Designing a minibinder against a GtrA family protein

The target is a GtrA family protein from Synechococcus sp. CBW1107: MPWFGFGEIRRFLLGGSLNTIIGSASIAVLQMISNNLLVSNVGGYIIGSISGYAIHSTYTFKTPRSKSTAKNYALIIGISYFVNLGALYSAYAMTGKALLSQAIAMGAYITVSFLLQARFAFPVNLRKSPKP

The starting design is a 94-residue minibinder: ELEKLLELLKETIEAAKSGDPKKAAALQFAANGEFTPYMRKKGDIILELYEADDDDEEKEELREELEEELEEEMFKIMEMFLEVLAAKIKKKKK

Structure prediction before any mutation:
């Protein structure tokens, strides 16, 4: 089942990089004004989810926005967050290296979030672009 | 909206460098608020070009030009957000 092609992968990497930087800048700002790690992290992910949905719906997957795609996107980001957290802890427990563990967790997040978005948030039948 | 977004990011960078964190935060939230409608508008325009008759070669060329333009703009926006982040990290270390 071709859920995606090279085009979706390329656009996901560009759009995802932009969104990660927007989210990171938002976390930094929220940390500065709240001095609270939970507020800054949760708030940054919420802001990043709003911008990420805008990017991935229309640019990455060429899909019109809807309440259904927005809901599924939010669920997928939540699932992917826990995958990132689980991968981070597992990699750190196995290697003891913080930087390597963060890279592994990022790879897991990127892979899981892309596959789930392509399959469930923005399925091929909703896309305007040629099917992959 | 791109011009307003870029102006807000420029002001955010300047505020972060001058050590005014409340001003930098307010300006960054304003920039975040401009990004989403900018992205939706650009994406919707490009999507409309897919909804039309696929036989129109001139329309396909316009779509490709607009997608290239959007990607160049996304790189510019990313570069400026990264500069905002870099300015805050340097200020925090000091």
């Amino acid at each position: 089942m071709p859920w995606f092609g090279f085009g979706e992968i390329r656009r996901f990497l560009l759009g995802g990089s932009l969104n990660t930087i927007i989210g990171s800048a938002s976390i930094a700002v929220l940390q500065m004004i709240s001095n609270n790690l939970l507020v800054s992290n949760v708030g940054g992910y919420i802001i990043g989810s709003i911008s990420g949905y805008a990017i991935h719906s229309t640019y990455t997957f060429k899909t019109p926005r809807s309440k259904s795609t927005a809901k599924n996107y939010a669920l997928i980001i939540g699932i992917s967050y826990f995958v990132n957290l689980g991968a981070l802890y597992s990699a750190y427990a196995m290697t003891g290296k913080a930087l390597l563990s963060q890279a592994i967790a990022m790879g897991a997040y990127i892979t899981v979030s892309f596959l789930l978005q392509a399959r469930f948030a923005f399925p091929v039948n909703l896309r305007k672009s040629p099917k992959p | 909206e791109l011009e307003k977004l870029l102006e807000l990011l420029k002001e955010t960078i300047e505020a972060a460098k001058s050590g005014d964190p409340k001003k930098a935060a307010a300006l960054q939230f304003a920039a975040n608020g401009e990004f989403t409608p900018y992205m939706r508008k650009k994406g919707d325009i490009i999507l409309e070009l897919y909804e039309a008759d696929d036989d129109d070669e001139e329309k396909e060329e316009l779509r490709e030009e607009l997608e290239e333009e959007l990607e160049e703009e996304m790189f510019k926006i990313m570069e400026m957000f990264l500069e905002v982040l870099a300015a805050k990290i340097k200020k925090k270390k000091k």

The site is a largely hydrophobic helical surface running from Leu14 to Ile33 and from Ile47 to Tyr59, edged by basic Arg10, Lys62, Arg65 and Lys128. The binder meets it with helices 2 and 3. All structures and shifts in binding here are computed, not measured. Each step changes the baseline, the best design so far.

What does Gln28→Trp + Glu71→Arg do? It is predicted to be strongly deleterious. Trp28 trades a hydrogen bond to the backbone of target Ala25 for one to Ser26. Arg71, on helix 3, loses the salt bridge to target Arg10 and the hydrogen bond to Tyr59. A positive charge at this basic edge is a plausible cause, though neither change is isolated.

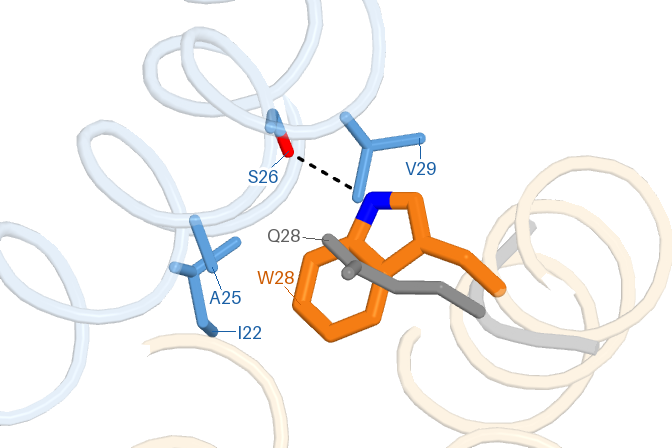
Gln28→Trp beside target Ile22, Ala25, Ser26 and Val29, with the old side chain gray, the new one orange and target residues blue. The close-ups each come from a single predicted structure, whose polar contacts are dashed; the text follows the consensus of the predictions, so the two can differ.

How does Asp44→Glu + Glu51→His fare? The variant is a far poorer predicted binder, with no reliable placement on the target. These helix 2 acids form baseline salt bridges with target Arg65 and Lys128, respectively. Glutamate keeps the charge, whereas mostly neutral histidine would probably give up its bridge.

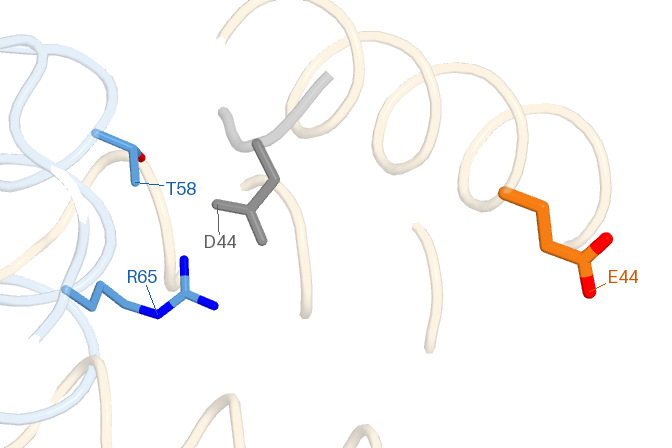
Asp44→Glu, laid onto the baseline pose, with target Thr58 and Arg65.

What follows from Glu71→Asp + Leu85→Ala? The pair is predicted to destabilize the complex greatly. Asp71 keeps its bonds to target Arg10 and Tyr59 but stops packing against Leu14 and Tyr59, while Ala85 loses contact with target Ser24 and Ala25. Preserving charge apparently cannot make up for shorter side chains on helix 3.

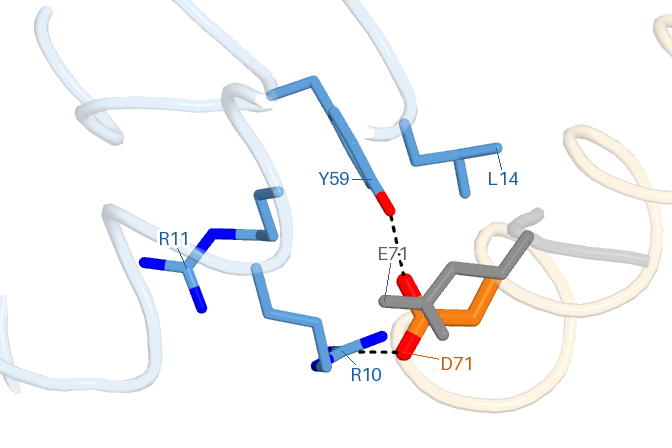
Glu71→Asp with target Arg10, Arg11, Leu14 and Tyr59.

And Phe29→Asn + Tyr50→Val? This design is predicted to bind much more weakly, and its position is uncertain. In the baseline, Phe29 lies against target Val29, Leu30, Ile33 and Ile47, and Tyr50 against Lys62 and the Lys128 to Pro130 loop. Removing both rings probably loosens helix 2 at each end.

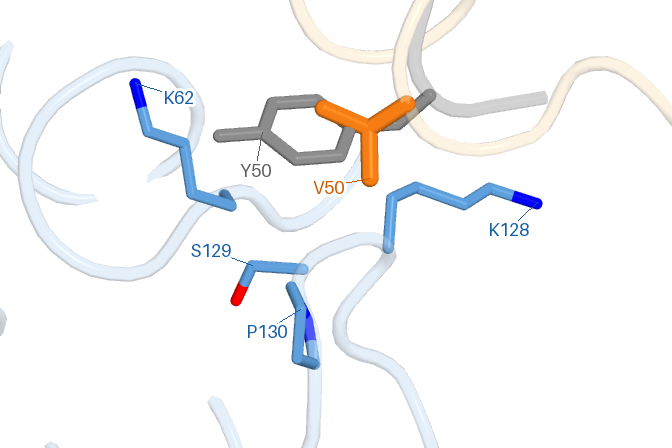
Tyr50→Val, laid onto the baseline pose, with target Lys62, Lys128, Ser129 and Pro130.

What comes of Asp44→Glu + Met74→Leu? The predicted effect is severely deleterious. Glu44 still pairs with target Arg65, but Leu74 misses target Leu14, and binder Leu47 slips off Thr58 and Pro64. Methionine's flexible reach may matter, although Asp44→Glu, present in both steps that test it alongside another change, could also contribute.

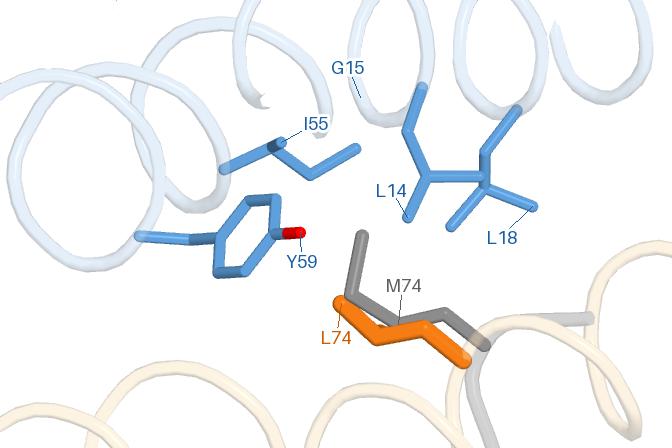
Met74→Leu with target Leu14, Leu18, Ile55 and Tyr59.

Where does Ala25→Val + Leu47→Ala + Tyr50→Asn lead? It gives a poorer predicted binder. Val25 fits more closely against target Val29 and Ile33. However, Ala47 and Asn50 retain only target Lys128, abandoning Thr58, Lys62, Pro64, Ser129 and Pro130. A new hydrogen bond from Asn50 to the Lys128 backbone seems too little compensation.

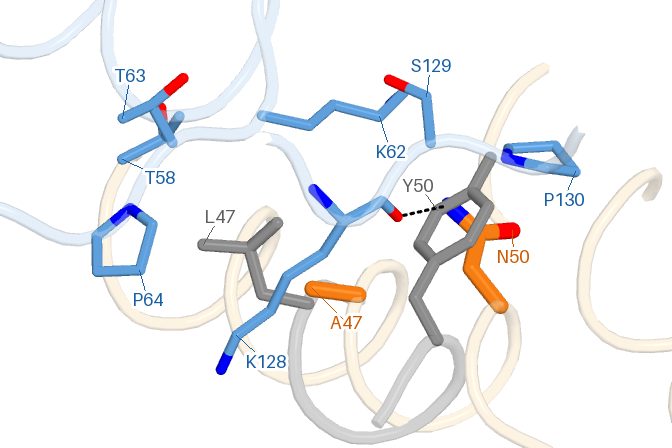
Tyr50→Asn and Leu47→Ala with target Thr58, Lys62, Pro64, Lys128 and Pro130.

What about Gln28→Asn + Phe35→Trp + Phe75→Tyr? Together they are predicted to be neutral, so the baseline stands. Asn28 hydrogen-bonds to target Ser26 instead of Ala25. Trp35 still covers target Leu18, Ile22 and Ile55 and bonds to Ser51, while Tyr75 stays on Leu14. Binder Met39 and Leu70 lose target Tyr59, so gains and losses may cancel.

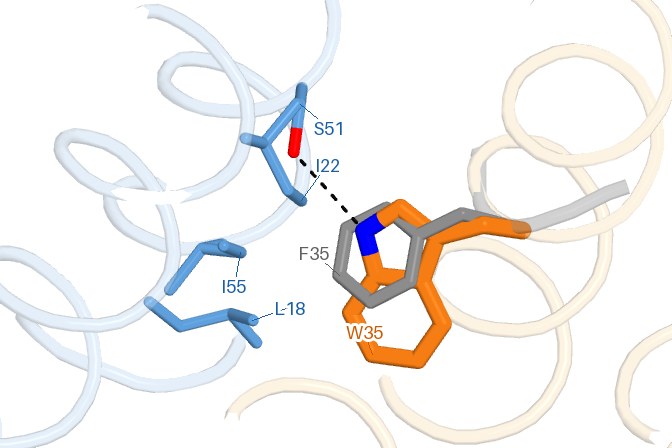
Phe35→Trp with target Leu18, Ile22, Ser51 and Ile55.

How does the complex respond to Phe29→Met + Met39→Glu + Phe75→Leu? It is predicted to be heavily destabilized, and no dependable arrangement emerges. The rings that meet target Leu30 and Leu14 are gone, and an acid replaces the methionine lying against target Ala54, Ile55 and Tyr59. Burying that charge would probably be costly.

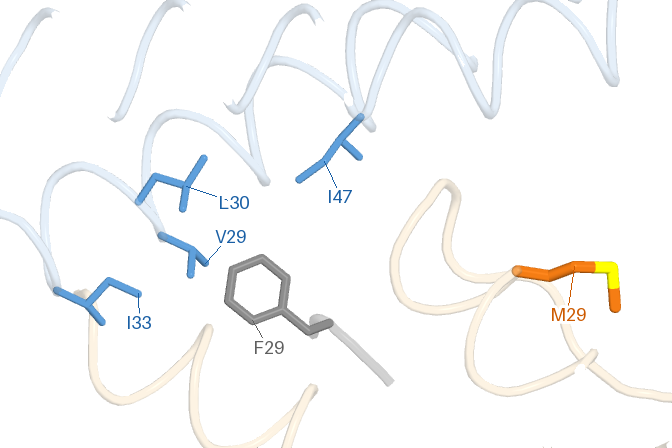
Phe29→Met, laid onto the baseline pose, with target Val29, Leu30, Ile33 and Ile47.

What happens with Glu71→Arg + Phe81→Ile? Predicted binding is far weaker, and the binder's placement is doubtful. The ring that meets target Ile22 gives way to a smaller side chain, and the acid paired with target Arg10 again becomes a base. That recurrence casts suspicion on Arg71 without proving it responsible.

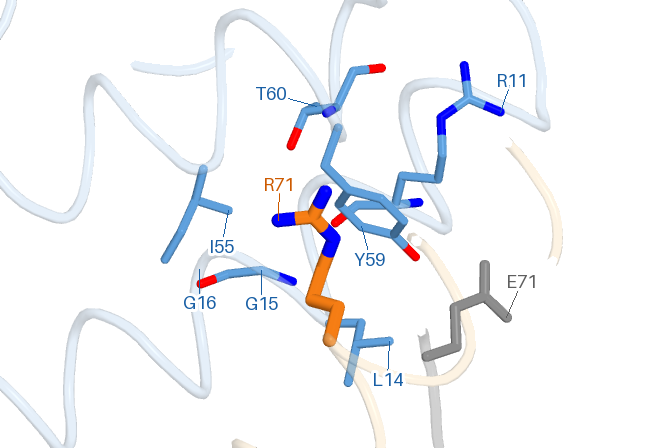
Glu71→Arg, laid onto the baseline pose, with target Arg11, Leu14, Ile55 and Tyr59.

What does Ala16→Ile + Ala25→Val bring? The pair is predicted to be beneficial and is carried forward as the new baseline. On helix 1, Ile16 reaches target Met32, which alanine does not. On helix 2, Val25 nestles against target Val29, Leu30 and Ile33, where alanine makes only glancing contact. Larger nonpolar groups probably fill spare room here. Val25 also appears in an earlier, poorer predicted binder, but that design shortens Leu47 and Tyr50.

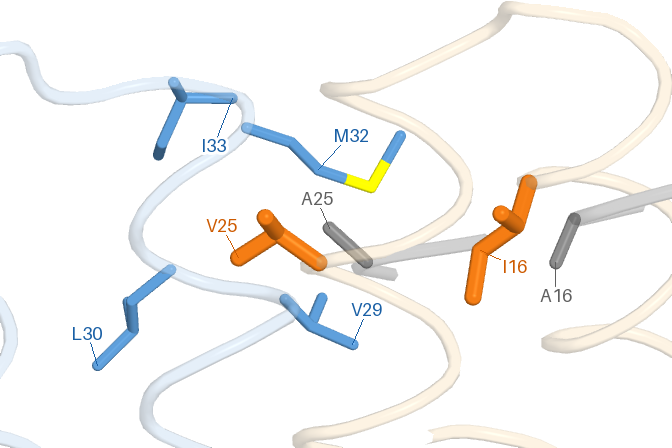
Ala25→Val and Ala16→Ile with target Val29, Leu30, Met32 and Ile33.

How about Lys17→Glu + Met74→Phe + Leu85→Phe? The result is a much poorer predicted binder that cannot be placed with confidence. Lys17 has no stable target contact, but Met74 sits among target Leu14, Leu18 and Tyr59, and Leu85 against Ser24. Rigid rings may fit these helix 3 positions badly.

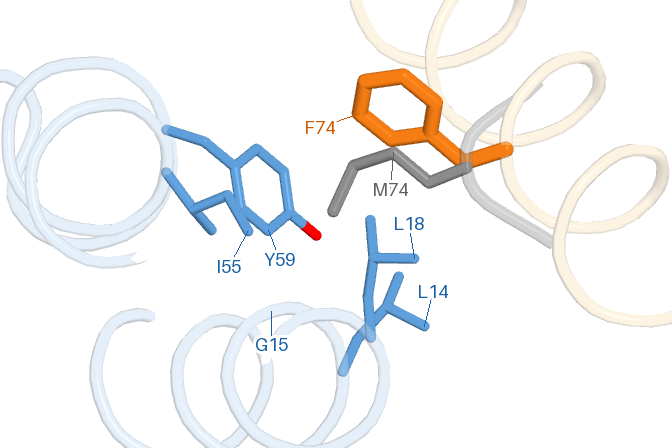
Met74→Phe, laid onto the baseline pose, with target Leu14, Leu18, Ile55 and Tyr59.

What is the effect of Met39→Lys + Gly43→Asn + Leu47→Tyr? It is predicted to be highly deleterious, leaving the binding geometry unresolved. Lys39 brings charge to the position facing target Ala54 and Ile55, as glutamate does earlier. Asn43 and Tyr47 add bulk near target Thr58 and might crowd it.

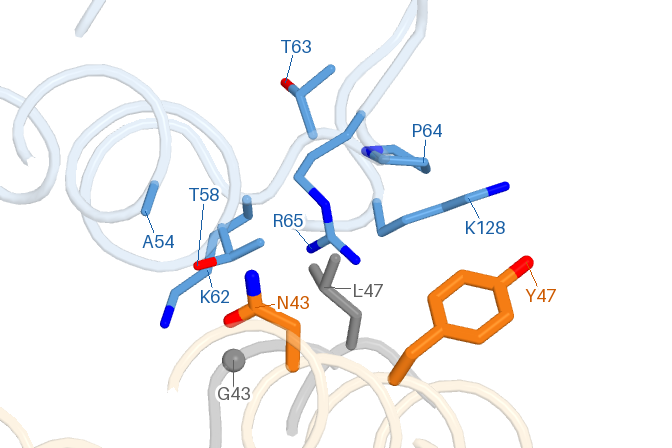
Leu47→Tyr and Gly43→Asn, laid onto the baseline pose, with target Thr58, Lys62, Pro64 and Lys128.

And Lys41→Asp + Leu49→Val? The variant is predicted to bind far more weakly and has no trustworthy pose. Neither original residue holds a target contact, so the interface does not explain this. Aspartate and valine both form helices less readily and could unsettle helix 2.

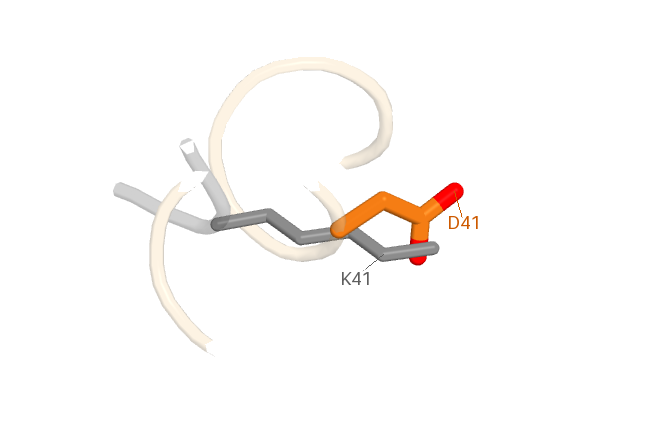
Lys41→Asp, laid onto the baseline pose, with no target residue near enough to be drawn.

What results from Ile16→Met + Met78→Leu + Leu85→Ile? A large destabilization is predicted. Met16 adds target Val29 and Ile85 adds target Ala25, but Leu78 no longer reaches Ile21, and binder Val25 loses Leu30. Lost reach at position 78 may contribute, yet these modest shifts hardly explain the size of the drop.

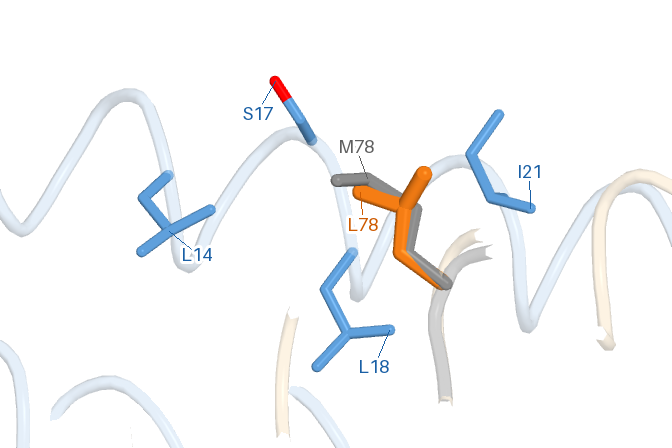
Met78→Leu with target Leu14, Ser17, Leu18 and Ile21.

How does Thr36→Glu + Lys92→Asn compare? It is predicted to be neutral and is not kept. Glu36 rests on target Ile50, which threonine only grazes, but gains no salt bridge. Position 92, in the binder's tail, stays clear of the target with either residue.

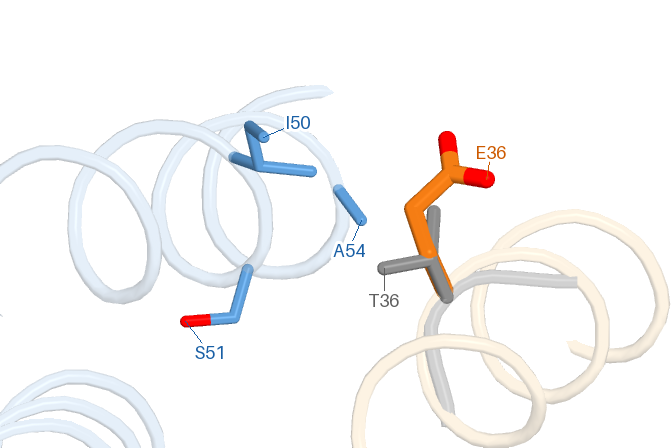
Thr36→Glu with target Ile50, Ser51 and Ala54.

What comes of Leu2→Phe + Gln28→Phe + Lys91→Tyr? This design is predicted to bind more tightly and becomes the baseline. Phe28 gives up glutamine's hydrogen bond to target Ser26 but spreads across Ala25, Ser26 and Val29. Tyr91 brings the tail onto target Met32, while Phe2 stays off the interface. Added aromatic packing is the likely benefit, though no single change can claim it. The earlier Trp28 is hard to compare because it comes with Arg71.

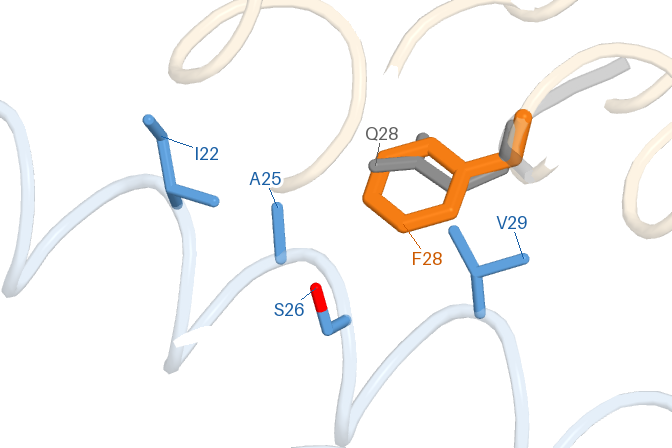
Gln28→Phe with target Ile22, Ala25, Ser26 and Val29.

Where does Met78→His + Lys88→Ala lead? The pair is predicted to be deleterious. His78 keeps methionine's neighbors and hydrogen-bonds to target Ser17, but sets a polar ring against Leu18 and Ile21, which may cost more than the bond returns. Ala88 exchanges target Gln31 for Val29, and binder Met74 loses Leu14.

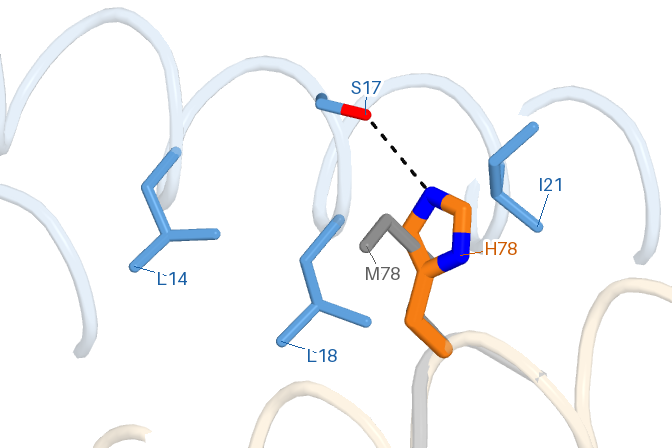
Met78→His with target Leu14, Ser17, Leu18 and Ile21.

What does Glu67→Asp + Leu82→Ile do? It yields a poorer predicted binder. Asp67 still pairs with target Lys62 and Ile82 still touches Ile21, so their own contacts offer no explanation. Binder Met74 again loses target Leu14, perhaps reflecting a small shift of helix 3.

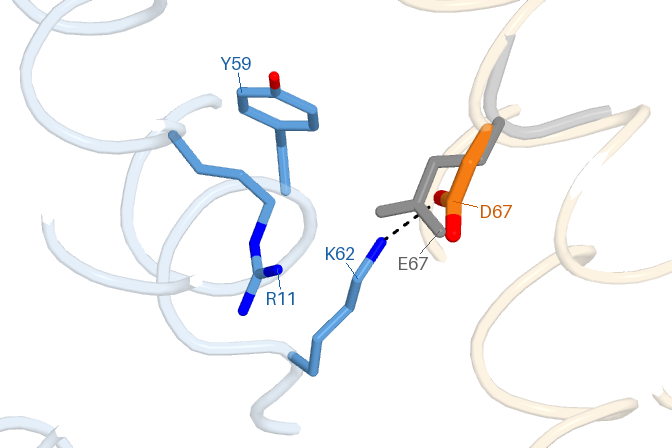
Glu67→Asp with target Arg11, Tyr59 and Lys62.

The best design overall carries Leu2→Phe + Ala16→Ile + Ala25→Val + Gln28→Phe + Lys91→Tyr. It is a far better predicted binder than the start, with a confidently modelled interface.

Its sequence is: EFEKLLELLKETIEAIKSGDPKKAVALFFAANGEFTPYMRKKGDIILELYEADDDDEEKEELREELEEELEEEMFKIMEMFLEVLAAKIKYKKK

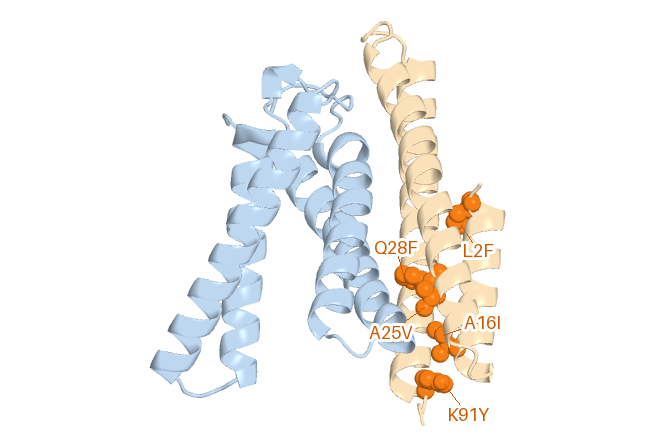
The whole final complex, with the target pale blue, the binder pale orange and side chains that differ from the start as orange spheres.

What does this target want from a binder? The predictions favor broad nonpolar coverage, with both gains adding packing around target Ala25 to Ile33 through binder Ile16, Val25, Phe28 and Tyr91. They favor keeping aromatics at binder positions 29, 35, 75 and 81, flexible methionines at 39, 74 and 78, and leucines at 82 and 85. Leu47 and Tyr50 cover the target's loops. At the basic rim, binder Asp44, Glu51, Glu67 and Glu71 pair with target Arg65, Lys128, Lys62 and Arg10, respectively.

The predictions argue against charge at binder position 39, a base at 71, shorter side chains at 47 and 50, and polar groups in place of nonpolar packing. Even conservative swaps often score no benefit or come with weaker predicted binding. Because every step combines changes, these preferences for individual positions remain inferences.